A small, acidic helical protein poses a two-sided problem for a binder: its exposed aliphatic side chains invite burial, but they lie among carboxylates that are costly to strip of water. The target here was such a protein, an acyl carrier protein from Streptomyces, and the binder was a helical miniprotein of 92 residues. All structures were modelled, so every effect on binding described here is a prediction rather than a measurement.

Target sequence: MSALLTRDSVAACVRRILAQRIPADVGHIREDEPLVGEVLQLNSLAVLSVLVELEDELGVRFTDDVLVGRWFETVRDLIDIVLTGAPDGR

Starting binder: SRREAFKEKFKQLYEIYKQLRELQRLLDALRPSSPGYRERFREYIRRLRRINRRLRRVKEEMRELGMDYDEYAREQGIRADDVEALRELINQ

Predicted structure:
């Protein structure tokens, strides 16, 4: 496991990727900010695109089962999926 | 030449944009109740991974070329709505 996957580094990466996809004047993106909402205005493909970009930026690969049928509602959900690697390590 | 290289990259960007529009349409049409739903969803994710990597490469190459995107898009006769969508895609 890379030491670069701290919560702070993951959150910064998520915020940077999101900022690239929205108007430049949004400011600080809160963790409870809805992904599909008036501020971020992502659609379902855009949310998946952010997740795929996170894979490449952070050197991880989410299993297809993690992505299929999972709802990502907030910025926090994106941070959490990266930090767990998979939602269930059992 | 730099202009010809940019023209080729712009064309590639437009192809990627069309592929993303088609993928969005496919995702929107996919029903959880459909036979093969999970397999089809996985296929769309694999496509998205490939498209995303190509998009990143094309965007980086276009930035290195430094041409005026808006002027070039008008020269190519692309509709105003598509020009705006491509600009948004470049800025991601």
């Amino acid at each position: 496991m890379s030491a670069l996957l701290t919560r702070d580094s993951v959150a910064a990466c998520v915020r940077r990727i999101l900022a690239q996809r929205i108007p430049a004047d949004v400011g600080h993106i809160r963790e409870d900010e809805p992904l599909v909402g008036e501020v971020l205005q992502l659609n379902s493909l855009a949310v998946l695109s952010v997740l795929v970009e996170l894979e490449d930026e952070l050197g991880v690969r989410f299993t297809d089962d993690v992505l299929v049928g999972r709802w990502f509602e907030t910025v926090r959900d994106l941070i959490d999926i990266v930090l767990t690697g998979a939602p269930d390590g059992r | 030449s730099r202009r010809e290289a940019f023209k080729e990259k712009f064309k590639q960007l437009y192809e990627i944009y069309k592929q993303l529009r088609e993928l969005q349409r496919l995702l929107d049409a996919l029903r959880p109740s459909s036979p093969g739903y999970r397999e089809r969803f996985r296929e769309y994710i694999r496509r998205l991974r490939r498209i995303n990597r190509r998009l990143r490469r094309v965007k980086e190459e276009m930035r290195e070329l430094g041409m005026d995107y808006d002027e070039y898009a008008r020269e190519q006769g692309i509709r105003a709505d598509d020009v705006e969508a491509l600009r948004e895609l470049i800025n991601q």

In the starting model, binder helix 1 laid L20, L23, Q24 and L27 against target L45. Helix 2 presented F41, I45 and L48 to the target's leucines and valines, while its arginines paired with target E55, D56, D64 and D65. This design was the initial baseline, and each mutant was built on, and compared with, the best design so far. Mutations always refer to the binder.

N52→M + E88→Q was predicted to be beneficial. On helix 2, N52 had touched only target V52, whereas methionine reached S49 as well. A flexible, nonpolar side chain plausibly covered this patch better than a short amide. Position 88, on helix 4, made no steady contact in either form, although its contribution could not be separated. Both mutations entered the baseline.

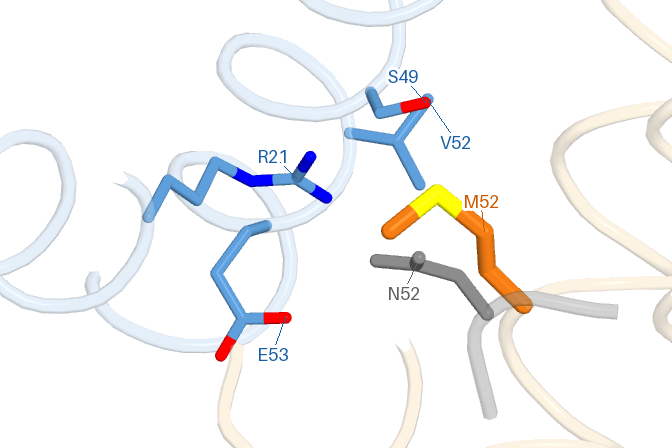
N52→M beside target S49 and V52, with the old side chain in gray, the new one in orange and target residues in blue. These views use one predicted model apiece and draw its polar contacts as dashes; the discussion ignores those that don't recur across predictions.

E4→P + R46→E + N91→R was predicted to be neutral and was not kept. Reversing the charge at 46, on helix 2, exchanged a salt bridge with target D64 for one with R61, leaving the glutamate close to D64's like charge. Binder R42 picked up the bridge to D64, which may have compensated. P4 lay away from the interface, and R91 only grazed target Q20 and I22.

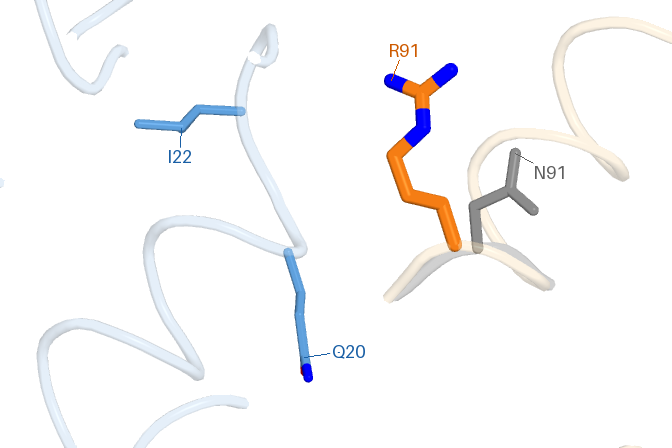
N91→R near target Q20 and I22.

R49→K + Q88→A + N91→V ranked worse. From helix 2, R49 had bridged target E55 and D64, hydrogen-bonded to the backbone of F62 and lain against V52 and R61. Lysine retained only the E55 bridge and the V52 contact. A single ammonium group probably could not serve as many acceptors as a broad guanidinium. Neither A88 nor V91 engaged the target.

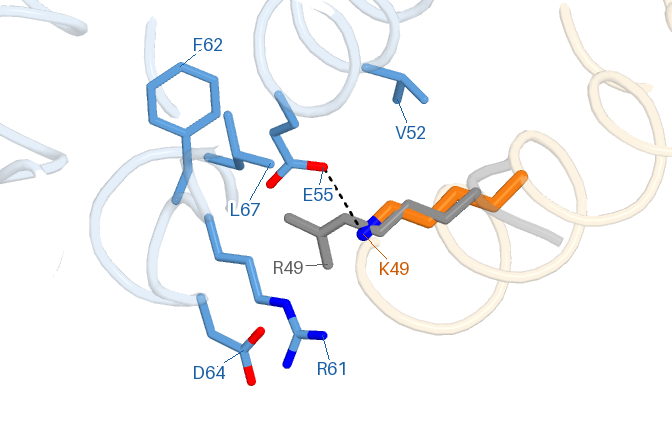
R49→K among target V52, E55, F62 and D64.

With L23→E + M52→I, predicted affinity decreased sharply. Isoleucine still met target S49 and V52, but glutamate gave up the contact that L23 had made with target L45. The binder shifted, and its L20 and L27 also left that leucine. Placing a carboxylate against a hydrocarbon surface was the likelier cause, though the branched isoleucine may have contributed.

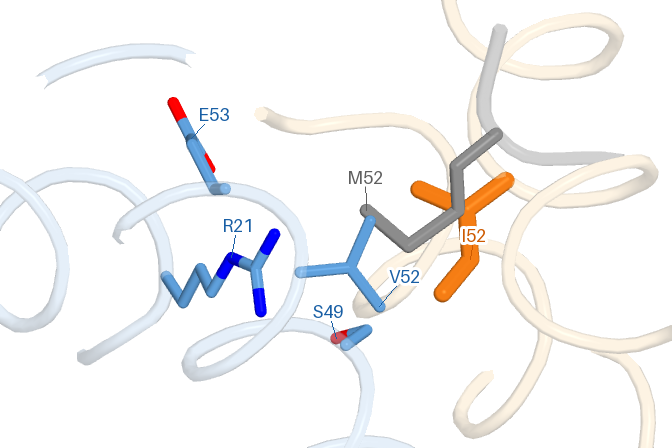
M52→I near target S49, V52 and E53.

L23→F + R46→K + R56→E was a much poorer predicted binder. Phenylalanine still rested on target L45, while K46 lost the salt bridge to D64. E56 made no steady contact, where arginine had brushed target D56. The combination removed positive charge facing an acidic surface, and the ring may have fitted poorly, but these modest contact changes did not fully explain so large a decline.

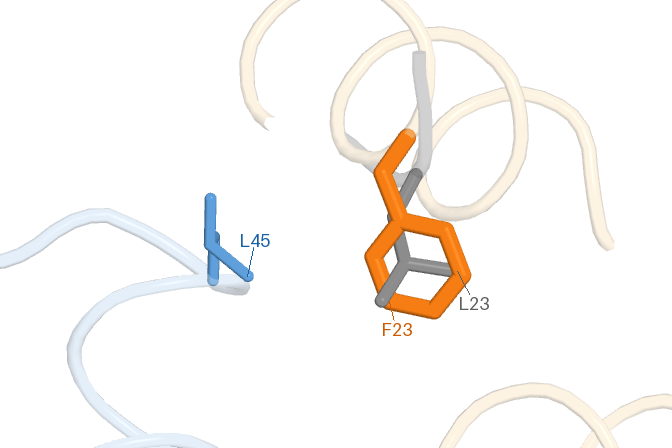
L23→F beside target L45.

L23→V + R42→H + R49→V was predicted to be strongly deleterious. The shorter V23 no longer reached target L45. On helix 2, H42 kept contact with target V68 but lost the bridge to D65, and V49 traded the arginine's whole polar network for a contact with target L67. The binder settled in a different position, presumably because several anchors had gone at once.

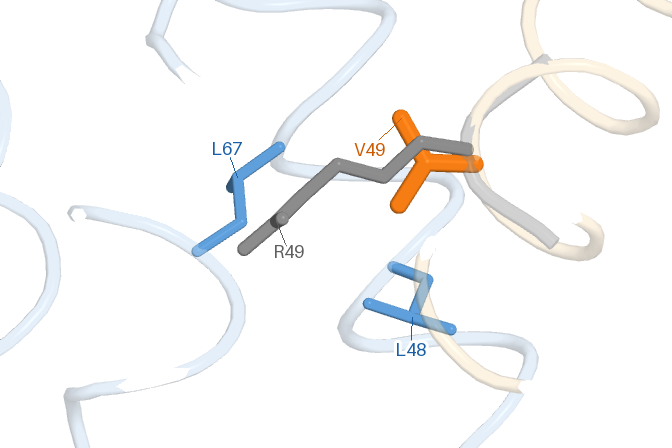
R49→V with target L48 and L67, the old binder laid onto the new pose.

L48→Q + Q88→W ranked far worse, and its complex could not be modelled with confidence. Binder L48 had sat in the middle of the nonpolar patch, touching target L45, L48 and V52. An amide there would probably have been buried without hydrogen-bond partners. Position 88 had made no steady contact, although an effect of the bulky tryptophan could not be excluded.

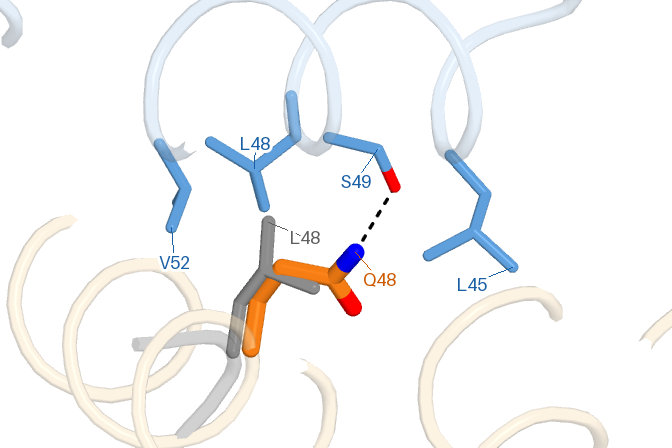
L48→Q facing target L45, L48 and V52.

Q24→R + R42→Y + L48→F was also predicted to be very harmful, with no reliable binding mode. The parent residues had supplied a hydrogen bond from Q24 to target N43, the bridge from R42 to D65, and the central leucine contacts. Three bulkier or chemically different groups now occupied those sites, and the uncertain model could not show which mattered most.

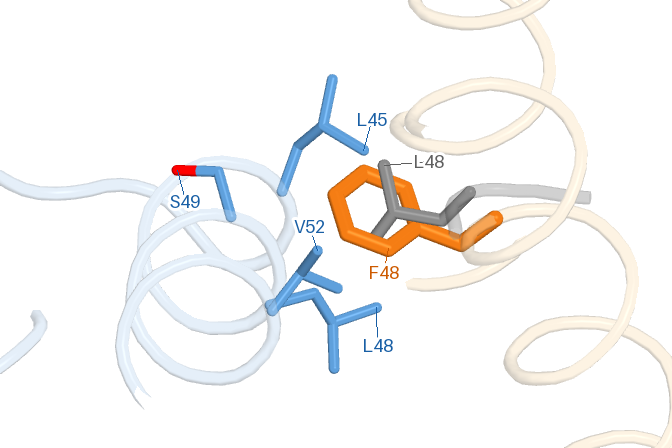
L48→F facing target L45, L48, S49 and V52.

For R42→L + R49→L, predicted affinity fell steeply. L42 touched target V68 but could not pair with D65, and L49 only skimmed the nearby leucines and V52. The binder moved, gaining contacts with target W71 while its L23 and L27 came off target L45. The new nonpolar contacts apparently did not make up for the charge pairs that had helped hold helix 2 in register.

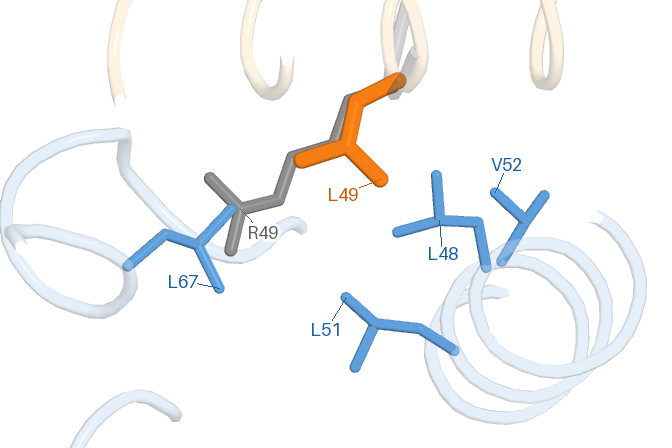
R49→L near target L48, L51, V52 and L67, the old binder laid onto the new pose.

F41→L + D70→E + N91→R was a better predicted binder. On helix 2, leucine kept the contact with target V68 but gave up those that phenylalanine had made with target L48 and L67. R91, on helix 4, hydrogen-bonded to the backbone of target I22, and E70, on helix 3, stayed clear of the interface. The new bond may have helped, but R91 had not formed it in the earlier neutral mutant, so the gain could belong to the combination. All three mutations joined the baseline.

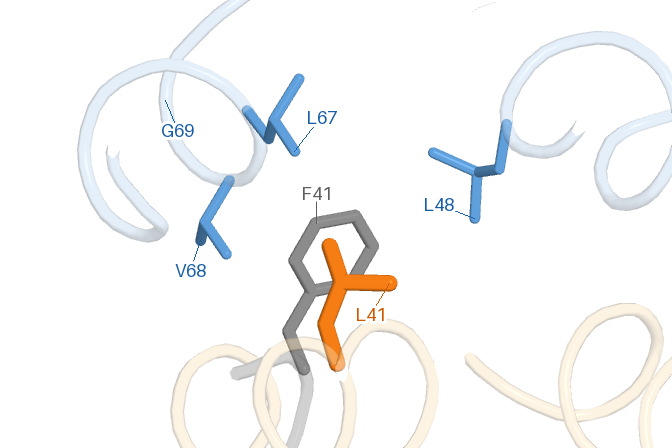
F41→L near target L48, L67 and V68.

L48→F + M52→K + R91→N was predicted to be deleterious. F48 kept the leucine's partners and added target S49, so a ring could be accommodated in this model. K52, however, lost methionine's contacts with target S49, V52 and E53 and brought a positive charge near target R21. N91 gave up the bond to I22. Repulsion and these lost contacts offered a reasonable explanation, without clearing the phenylalanine.

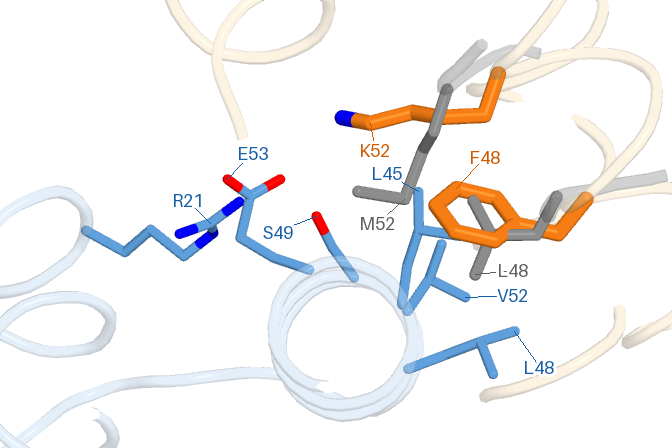
L48→F + M52→K with target R21, L45, L48 and V52.

M67→F + Y69→F was predicted to be harmless but brought no gain, and the baseline stood. These binder positions, in a loop and on helix 3, had no steady contact with the target before or after, consistent with the unchanged ranking.

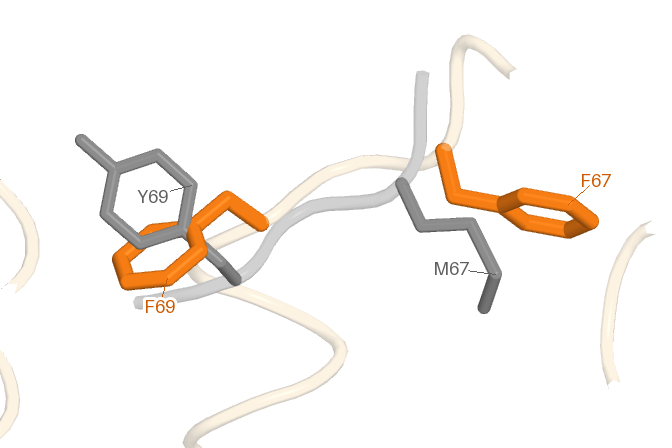
M67→F + Y69→F, with no target residue close enough to be drawn.

R46→Y + R49→I + M52→F ranked much worse. Y46 hydrogen-bonded to target D65, I49 touched target L67, and F52 spread across target L45, L48, S49 and V52. Yet the salt bridges from 46 and 49 were gone, and the binder shifted, pulling its L23 and L27 off target L45. Every mutant with an aliphatic residue at 49 had moved, suggesting that the arginine helped set the orientation.

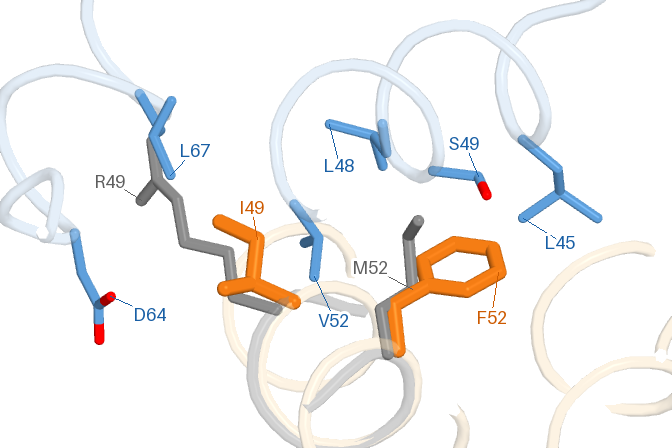
R49→I + M52→F with target L48, V52, D64 and L67, the old binder laid onto the new pose.

L23→W + D28→S + M52→H lowered predicted affinity greatly. Tryptophan still touched target L45, and S28, on helix 1, lost only a marginal contact with target S44. H52 gained a hydrogen bond to target D56 but left S49, while binder L48 lost hold of target V52. The two rings may have disturbed close packing, though the contacts accounted only partly for the size of the effect.

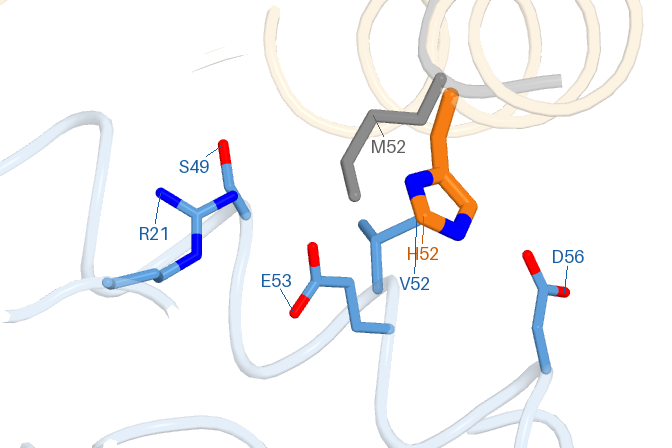
M52→H near target S49, V52, E53 and D56.

L41→I + R56→K + Q88→P was a poorer predicted binder. Isoleucine preserved the contact with target V68, but lysine failed to keep the salt bridge that R56 made with target D56 in this baseline. Proline removed a faint contact with target P23 and may have distorted helix 4, where R91 lost its bond to I22. Binder I45 also parted from target L48.

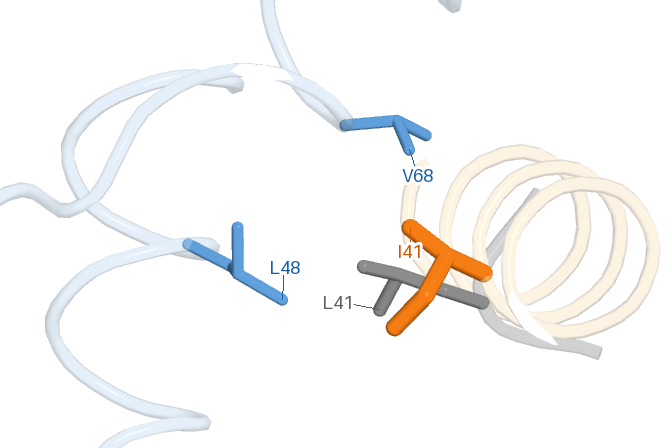
L41→I beside target L48 and V68.

Q24→Y + M52→F was predicted to be severely harmful and yielded no trustworthy complex. Q24 had both hydrogen-bonded to target N43 and lain against L45, while M52 had covered S49, V52 and E53. Rigid aromatic rings may have been too large for sites occupied by slender, flexible side chains.

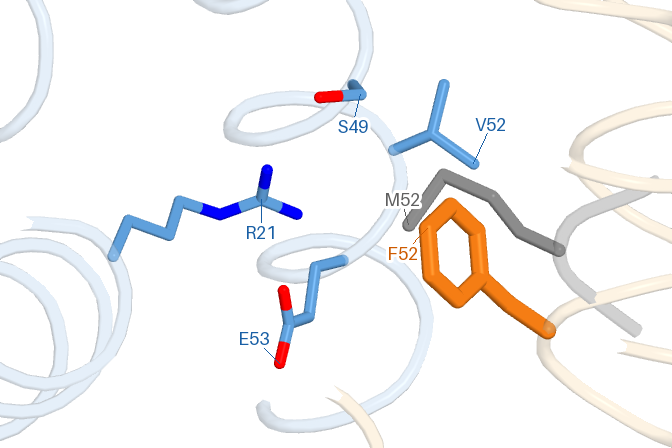
M52→F near target S49, V52 and E53.

Q24→I + D28→H + R42→K ranked far below the baseline, again without a dependable pose. Isoleucine could not reproduce the side-chain hydrogen bond to target N43, histidine replaced a residue that had scarcely met S44, and lysine altered the partner of target D65. All three replacements of Q24 had thus accompanied an uncertain complex, which implicated the glutamine, although none was tested alone.

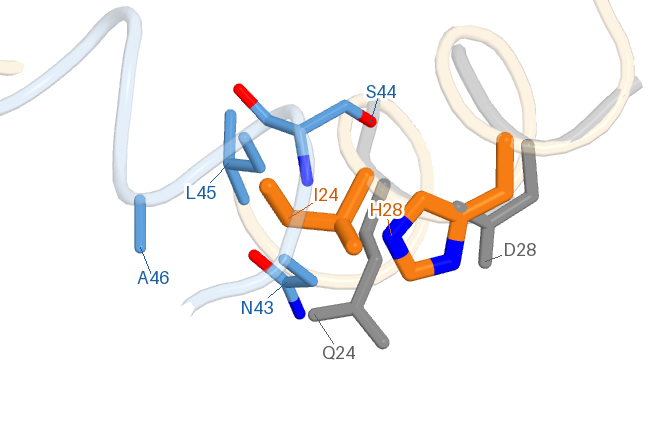
Q24→I + D28→H near target N43, S44 and L45, the variant laid onto the earlier design's pose.

The best design overall carried F41→L + N52→M + D70→E + E88→Q + N91→R. It ranked better than the start, and its interface was predicted with confidence.

Final binder: SRREAFKEKFKQLYEIYKQLRELQRLLDALRPSSPGYRERLREYIRRLRRIMRRLRRVKEEMRELGMDYEEYAREQGIRADDVEALRQLIRQ

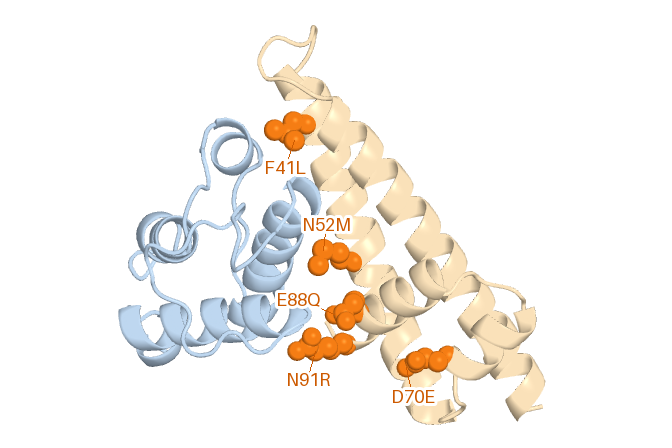
The whole final complex, with the target in pale blue, the binder in pale orange and side chains that differ from the start as orange spheres.

Taken together, the predictions favored an aliphatic center held in register by polar contacts. Binder L23, L27 and L48 covered target L45, with I45 and L41 extending the patch to target L67 and V68 and a flexible M52 lying over S49 and V52. Around this center, they favored glutamine at 24 for target N43, arginine at 42 for D65 and, above all, arginine at 49 for E55, D64 and the F62 backbone. Binder R46, R56 and R91 added contacts at the rim, where position 46 tolerated a charge reversal in one combination.

The changes to avoid were polar or charged groups at binder positions 23 and 48, replacement of Q24, R42 or R49, and rings or a positive charge at 52. Neither larger nor smaller residues at 23 appeared in a successful mutant. Because mutations always came in groups, these preferences remained inferences, but extra nonpolar contact never rescued a design that had lost the polar network of R49.